An isoleucine lies on a loop of our target, a bacterial protein of the RidA/YER057c/UK114 superfamily, with aromatic and aliphatic side chains of a nanobody gathered around it. Every structure and outcome we discuss is a computed prediction, untested by experiment.

Target: MKNIAINSKKAPAASGGYSQATLIKDATKLLFISGQIPESADGYTPDGFEPQCRLVWANVIAQLEAAEMIVANLTKVTVFLSSREYADLNSAIRQEYLGESKPSLTVIITGIFDEKWLLEIEAVAAA

Starting nanobody: QVQLVESGGGLVQAGDSLRLSCAASGRTFSTIYMGWFRQALGKEREFVAVIIWSSGSTYYTDSVKGRFTISRDNAKNTVYLQMNSLKPEDTAVYYCARYEILITPDGGLGPVKLYWGQGTQVTVSS

Co-folded model of the target and the binder:
């Protein structure tokens, strides 16, 4: 499997921690990760954006592990934020979890199904 | 803080075997995975093999399946890569990596850390 970052000079450059497109060649597995919410297996949602964001990433990692994948297998990440005020912290935490990985990325400010949830993340992985 | 030290690299001929070791020292916390990446001259670092810490499951890049085996020895805090039937295209610097999540004093989820070793050279001549 090859994961190729594409960043055309005919369009705006990526600003860090992601790629403008991702070309996947010769993948034998695709994993579609449903929107993960800031809820533990026991149904607990922590207060505040940072604890919620870290929990959502832990839930993404849990789905990857169940499919025998790691964060480096992520090809597309979509982040739904409840407020613009979380944009900088979201970007910092995301880059921490991704390490050297630069998947394609979408971040949207939107209402989330439960008002207590400050973010939701869906993703795609390949191997 | 975790330190990773690789050993076992060298110059070998095609068809030979090598065994890489990665000893971890320092305090470890909640390990997500440990494994091996490699970087050939002029190329980006690529995934080779990992062991998922919670389940012990192993995952390999396609080009090494059936030839390489990752294993761990918890008593020695060490991970191994057994490399059989080596090919010239396996020539690279091999890096040990450890991906951990830190726990806050309150018992919550803290930062993640990706630790890298210094690398060990593997050269396979025809």
């Amino acid at each position: 499997m090859k994961n190729i970052a594409i960043n055309s000079k005919k369009a705006p450059a990526a600003s860090g921690g992601y790629s403008q497109a991702t070309l996947i060649k010769d993948a034998t597995k695709l994993l579609f990760i449903s929107g993960q919410i800031p809820e533990s297996a026991d149904g607990y949602t922590p207060d505040g954006f940072e604890p919620q964001c870290r929990l959502v990433w832990a839930n993404v990692i849990a789905q990857l592990e169940a499919a025998e994948m790691i964060v480096a297998n992520l090809t597309k990440v979509t982040v739904f934020l409840s407020s613009r005020e979380y944009a900088d912290l979201n970007s910092a935490i995301r880059q921490e979890y991704l390490g050297e990985s630069k998947p394609s990325l979408t971040v949207i400010i939107t209402g989330i199904f439960d008002e207590k949830w400050l973010l939701e993340i869906e993703a795609v992985a390949a191997a | 803080q975790v330190q990773l030290v690789e050993s076992g690299g060298g110059l070998v001929q095609a068809g030979d075997s090598l065994r890489l070791s990665c000893a971890a020292s320092g305090r470890t916390f909640s390990t997500i995975y440990m494994g091996w990446f490699r970087q050939a001259l002029g190329k980006e670092r690529e995934f080779v093999a990992v062991i998922i810490w919670s389940s012990g499951s192993t995952y390999y890049t396609d080009s090494v399946k059936g030839r390489f085996t990752i294993s761990r020895d918890n008593a020695k805090n060490t991970v191994y890569l057994q490399m059989n039937s080596l090919k010239p295209e396996d020539t690279a610097v091999y890096y040990c990596a450890r991906y951990e999540i830190l726990i806050t004093p309150d018992g919550g989820l803290g930062p993640v850390k990706l630790y890298w070793g210094q690398g060990t050279q593997v050269t396979v001549s025809s």

That isoleucine is target I70. Numbering runs sequentially along each chain, without an antibody scheme. All substitutions are in the nanobody, and the starting design is the current lead until something beats it.

## Trial 1: position 99

In CDR3, Y99 touches target V71 and hydrogen-bonds to the backbone of target Y97. With Y to F at position 99, which way does binding move?

Result: Downward, by prediction. The variant cannot be placed with confidence. Phenylalanine lacks only the hydroxyl, so that hydrogen bond probably matters.

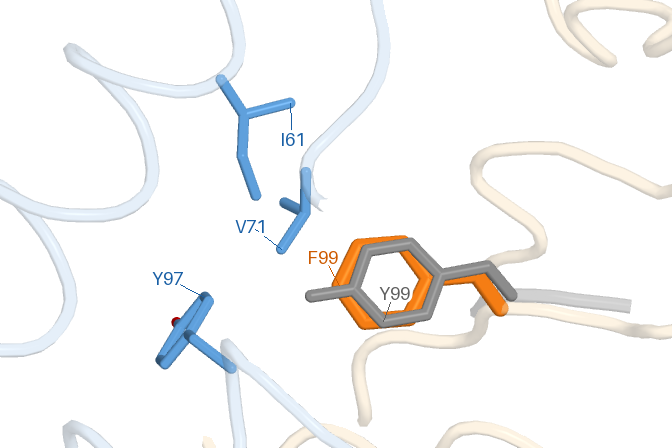
Y to F at position 99, old side chain gray and new orange, with target I61, V71 and Y97 in blue. Only one of the repeated predictions is pictured each time, with dashes for its possible hydrogen bonds; the text goes by what most predictions agree on, which may be fewer bonds.

## Trial 2: position 32

I32, in CDR1, rests against target I61. Is I to K at position 32 a gain, a loss or a wash?

Result: A predicted loss, with no reliable pose. A charge probably suits this hydrophobic neighbour poorly.

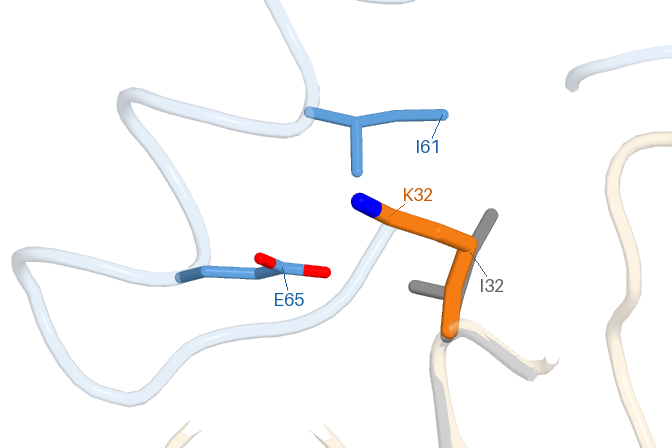
I to K at position 32, with target I61 and E65.

## Trial 3: positions 33 and 110

Y33 leans on target I70, and the G110 backbone hydrogen-bonds to target R54. True or false: Y to L at position 33 with G to Y at position 110 beats the current lead?

Result: False, it is expected to fall far short. No dependable complex emerges, and either substitution could be responsible.

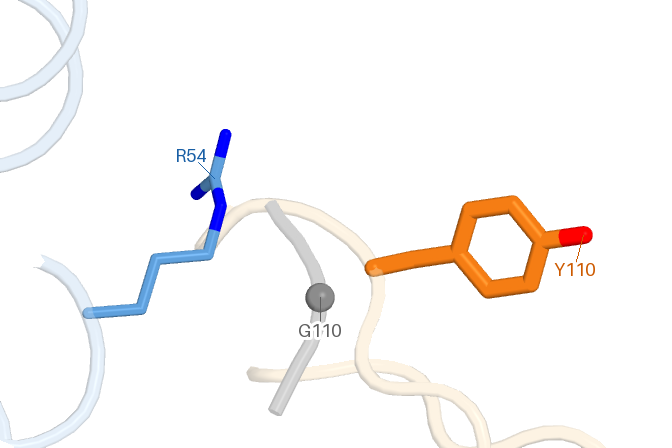
G to Y at position 110, laid onto the earlier pose, with target R54.

## Trial 4: positions 109 and 111

L109 touches target R54 and L55, and P111 also meets that arginine. Is L to R at position 109 with P to L at position 111 likely to harm binding?

Result: Yes, the predicted harm is large, and the pose is uncertain. Repulsion from target R54 or a loosened loop could explain it.

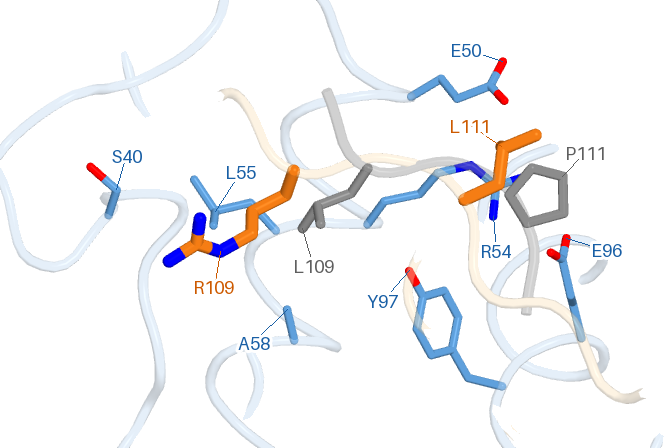
L to R at position 109 and P to L at position 111, with target R54, L55 and E96.

## Trial 5: position 52

In CDR2, I52 lies against target E65. Where does I to R at position 52 take binding?

Result: Steeply down, in the prediction. You might expect a salt bridge, but no trustworthy pose appears. Perhaps the spot is too enclosed for a charge.

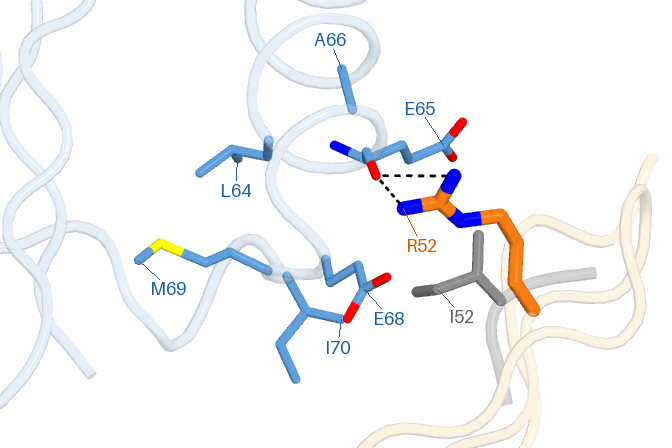
I to R at position 52, with target E65, E68, M69 and I70.

## Trial 6: position 111

Return to P111, beside target R54. What about P to K at position 111: gain, loss or wash?

Result: A large computed loss, with no settled placement. Losing proline's rigidity may hurt, as may the neighbouring positive charges.

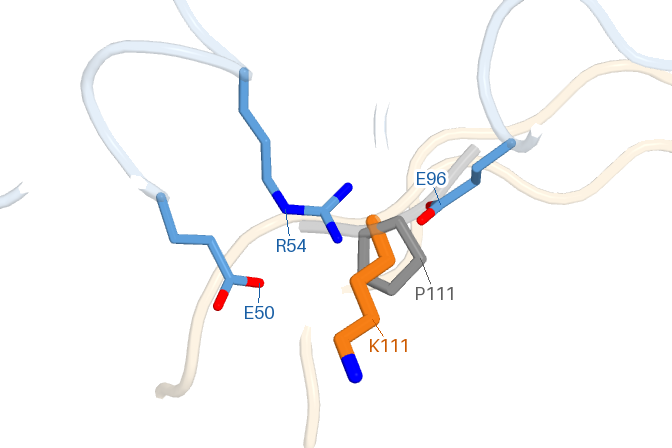
P to K at position 111, with target E50, R54 and E96.

## Trial 7: position 33

Y33 sits against target I70. True or false: Y to H at position 33 outperforms the current lead?

Result: False, predicted binding is far poorer and the pose unreliable. The smaller, more polar ring probably covers that isoleucine less well.

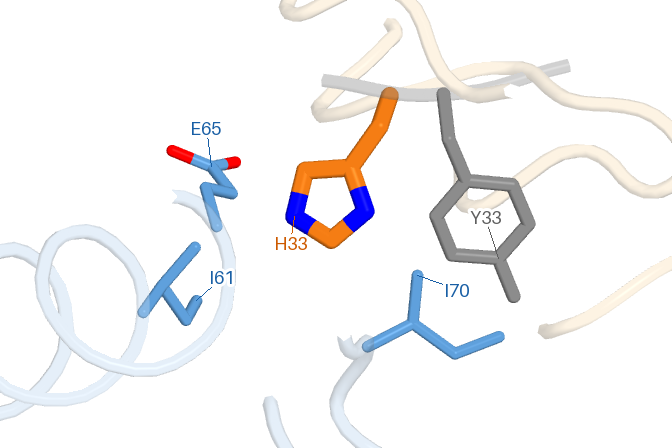
Y to H at position 33, with target I61, E65 and I70.

## Trial 8: position 111

P to V at position 111 keeps a small nonpolar residue where proline meets target R54. Is it likely to be harmful?

Result: Yes, severely so by prediction, leaving no convincing pose. Valine adds no charge, which points toward backbone shape as the cause.

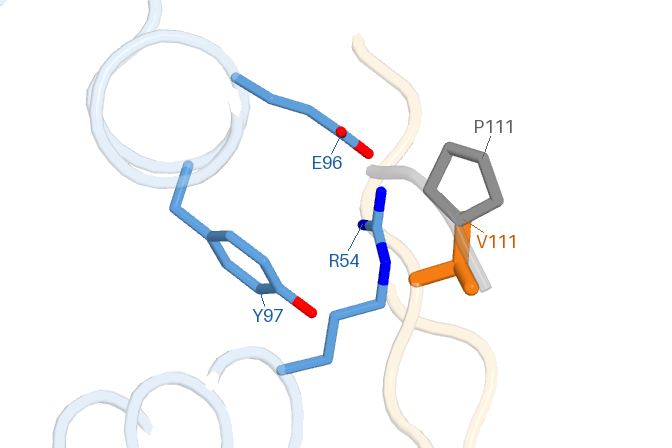
P to V at position 111, with target R54, E96 and Y97.

## Trial 9: position 111

P to D at position 111 puts an acid where proline touches target R54. Does binding rise, fall or hold?

Result: It is predicted to fall sharply, again without a credible pose. Basic, neutral and acidic replacements all fare badly, suggesting that proline's ring holds CDR3 in shape.

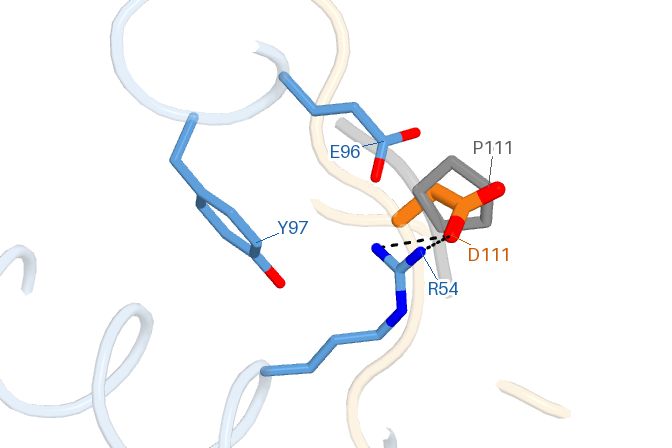
P to D at position 111, with target R54, E96 and Y97.

## Trial 10: position 109

L109 rests on the target helix at R54 and L55. Gain, loss or wash for L to P at position 109?

Result: A predicted gain, and this becomes the current lead. P109 keeps both neighbours and adds target A58. Elsewhere, I52 meets target E68, S57 hydrogen-bonds to that glutamate, and Y99 reaches target I61. A stiffer loop may seat the whole nanobody better.

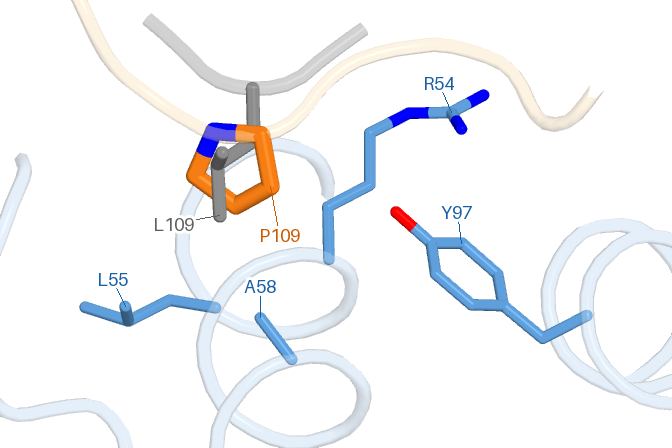
L to P at position 109, with target R54, L55, A58 and Y97.

## Trial 11: positions 50 and 114

V50 contacts target I70, while L114 only grazes target G99. True or false: V to G at position 50 with L to W at position 114 beats the current lead?

Result: False, it is expected to underperform. W114 meets target V71, L98 and G99 and hydrogen-bonds to the target E96 backbone, and Y33 gains target V71. But G50 makes no lasting contact, and a gap beside target I70 may outweigh those additions.

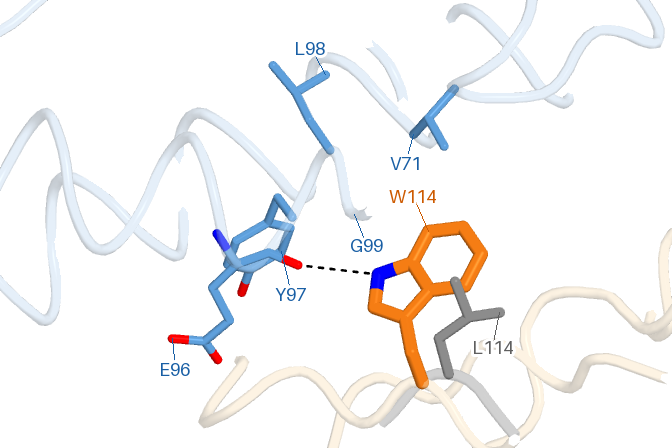
L to W at position 114, with target V71, E96, L98 and G99.

## Trial 12: positions 32 and 33

I32 now just brushes target I61 and E65, while Y33 covers target I70. Would I to Y at position 32 with Y to V at position 33 do harm?

Result: Yes, modelled binding weakens. Y32 contacts target I61, E65 and V71, hydrogen-bonding to that valine's backbone. However, V33 hardly reaches target I70, and Y99 loses target I61. Either loss might explain the decline.

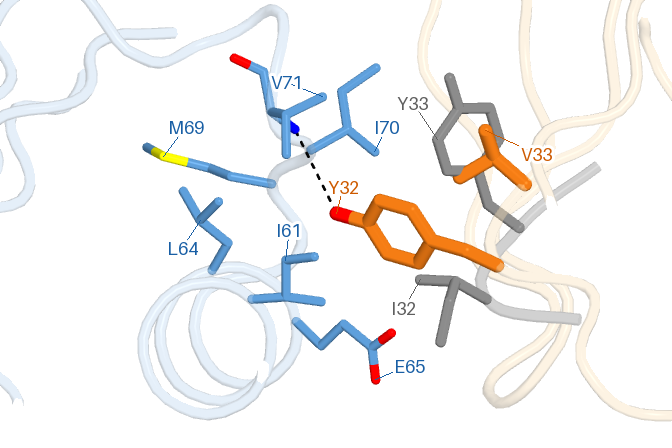
I to Y at position 32 and Y to V at position 33, with target I61, E65, I70 and V71.

## Trial 13: positions 109 and 111

P109 touches target R54, L55 and A58, while P111 now skims target R54 and E96. Which way does binding go with P to L at position 109 and P to G at position 111?

Result: Far downward, as computed, with no clear pose. Leucine undoes the earlier gain, and glycine probably slackens the loop.

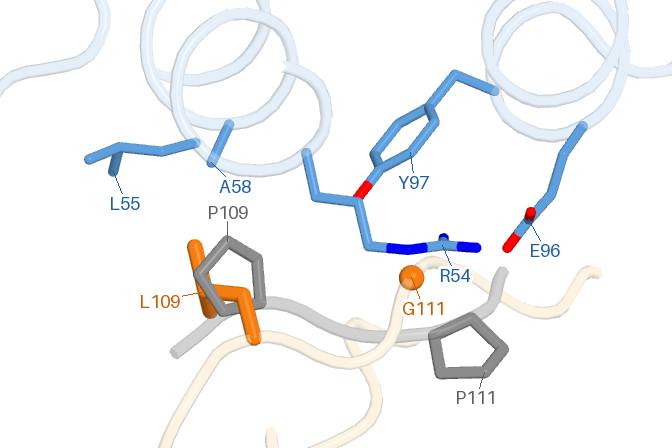
P to L at position 109 and P to G at position 111, with target R54, L55, A58 and E96.

## Trial 14: position 32

I32 has only light contact with target I61 and E65. Is I to P at position 32 a gain, a loss or a wash?

Result: A predicted loss. P32 makes no persistent contact, and Y59 loses both its packing and its hydrogen bond with target N73. Proline may reshape CDR1 and tilt the nanobody.

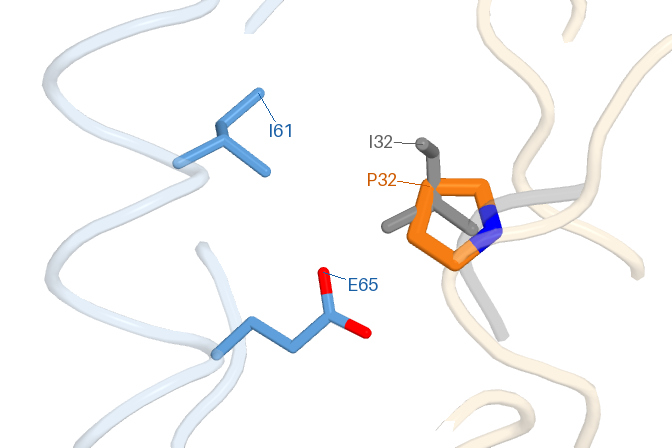
I to P at position 32, with target I61 and E65.

## Trial 15: positions 59 and 110

Y59 touches target N73 and A127, hydrogen-bonding to the former, and the G110 backbone hydrogen-bonds to target R54 and Y97. True or false: Y to M at position 59 with G to R at position 110 outperforms the current lead?

Result: False, it is predicted to do far worse, and its placement is unresolved. Methionine lacks the hydroxyl and arginine may crowd the loop, but we cannot separate their effects.

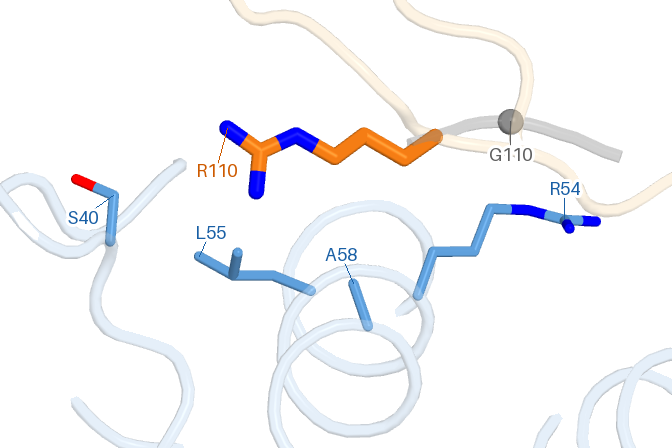
G to R at position 110, with target S40, R54, L55 and A58.

## Trial 16: positions 52 and 109

I52 contacts target E65, E68 and M69, and P109 contacts target R54, L55 and A58. Is I to Y at position 52 with P to Y at position 109 likely to be harmful?

Result: No, it is predicted to help, and the pair joins the current lead. Y52 lies against target E65 and I70 and hydrogen-bonds to the target M69 backbone, while Y109 keeps proline's partners. Y59 gains target E68 and M69, S55 replaces S54 in bonding to target E65, and S57 releases target E68. The rings may fill the interface better, though neither earns the credit alone.

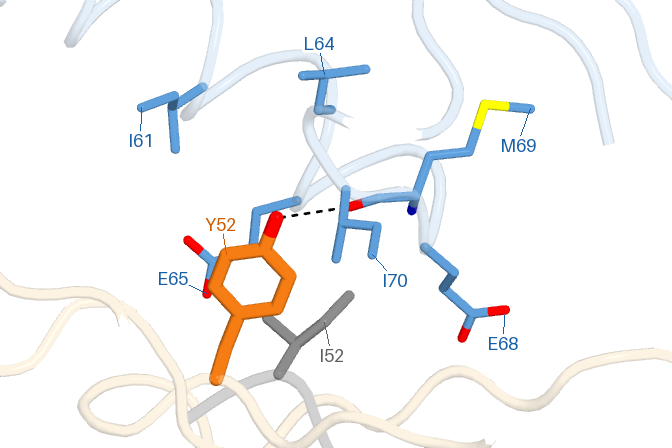
I to Y at position 52, with target E65, E68, M69 and I70.

## Trial 17: position 102

L102, in CDR3, has no consistent contact with the target. In which direction, if any, does L to R at position 102 move binding?

Result: Upward, by prediction, so R102 enters the current lead. It makes no consistent contact either, so the contacts do not explain the gain.

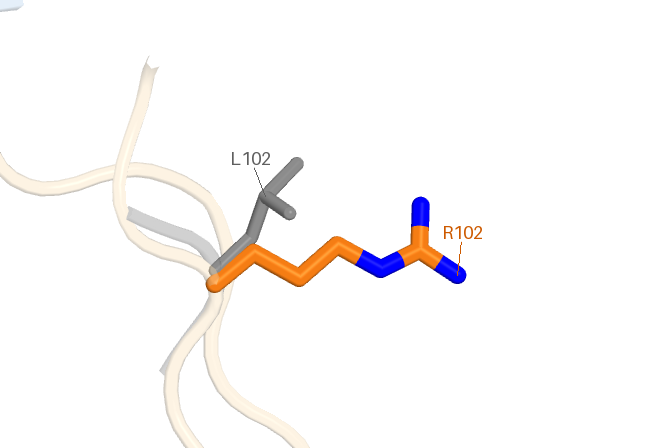
L to R at position 102, with no target residue close enough to draw.

## Trial 18: position 52

Y52 touches target E65 and I70 and bonds to the target M69 backbone. Gain, loss or wash for Y to E at position 52?

Result: A large predicted loss, without a reliable pose. Glutamate gives up the ring and probably repels target E65.

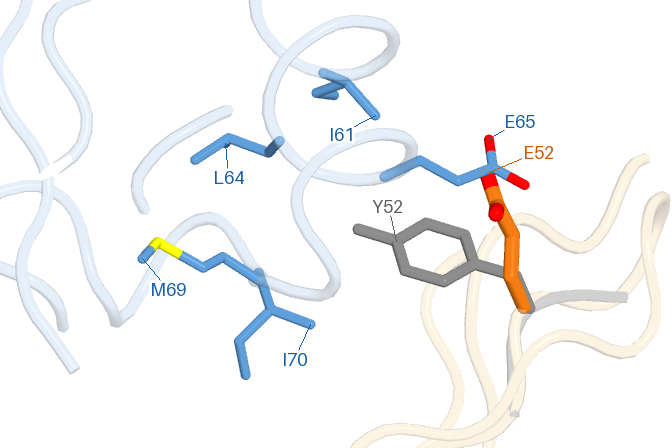
Y to E at position 52, laid onto the earlier pose, with target E65, M69 and I70.

## What does this target want?

The best design carries Y52, R102 and Y109. It is predicted to bind far better than the start, with moderate confidence in its modelled interface.

Final nanobody: QVQLVESGGGLVQAGDSLRLSCAASGRTFSTIYMGWFRQALGKEREFVAVIYWSSGSTYYTDSVKGRFTISRDNAKNTVYLQMNSLKPEDTAVYYCARYEIRITPDGGYGPVKLYWGQGTQVTVSS

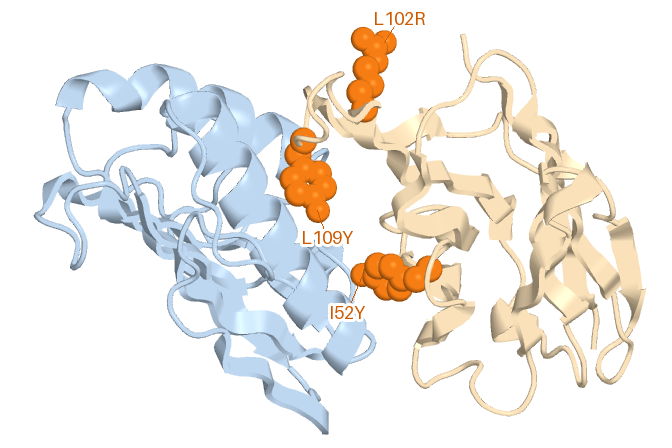
The final complex, target pale blue and nanobody pale orange, with side chains that differ from the start as orange spheres.

The predictions favor aromatic and nonpolar cover for target I70, supplied by nanobody Y33, F47, V50, Y52 and Y59. Tyrosines at 52, 59 and 99 combine packing with hydrogen bonds, and isoleucine remains the preferred residue at 32, beside target I61.

Along the target helix bearing R54, they favor an uncharged ring at nanobody position 109, followed by G110 and P111, with V112 holding target E96 and Y97. Arginine is favored at 102 for reasons unknown.

They argue against lysine or proline at 32, either charge at 52, smaller side chains around target I70, and replacing nanobody P111. Extra contacts elsewhere need not repay the loss of established ones.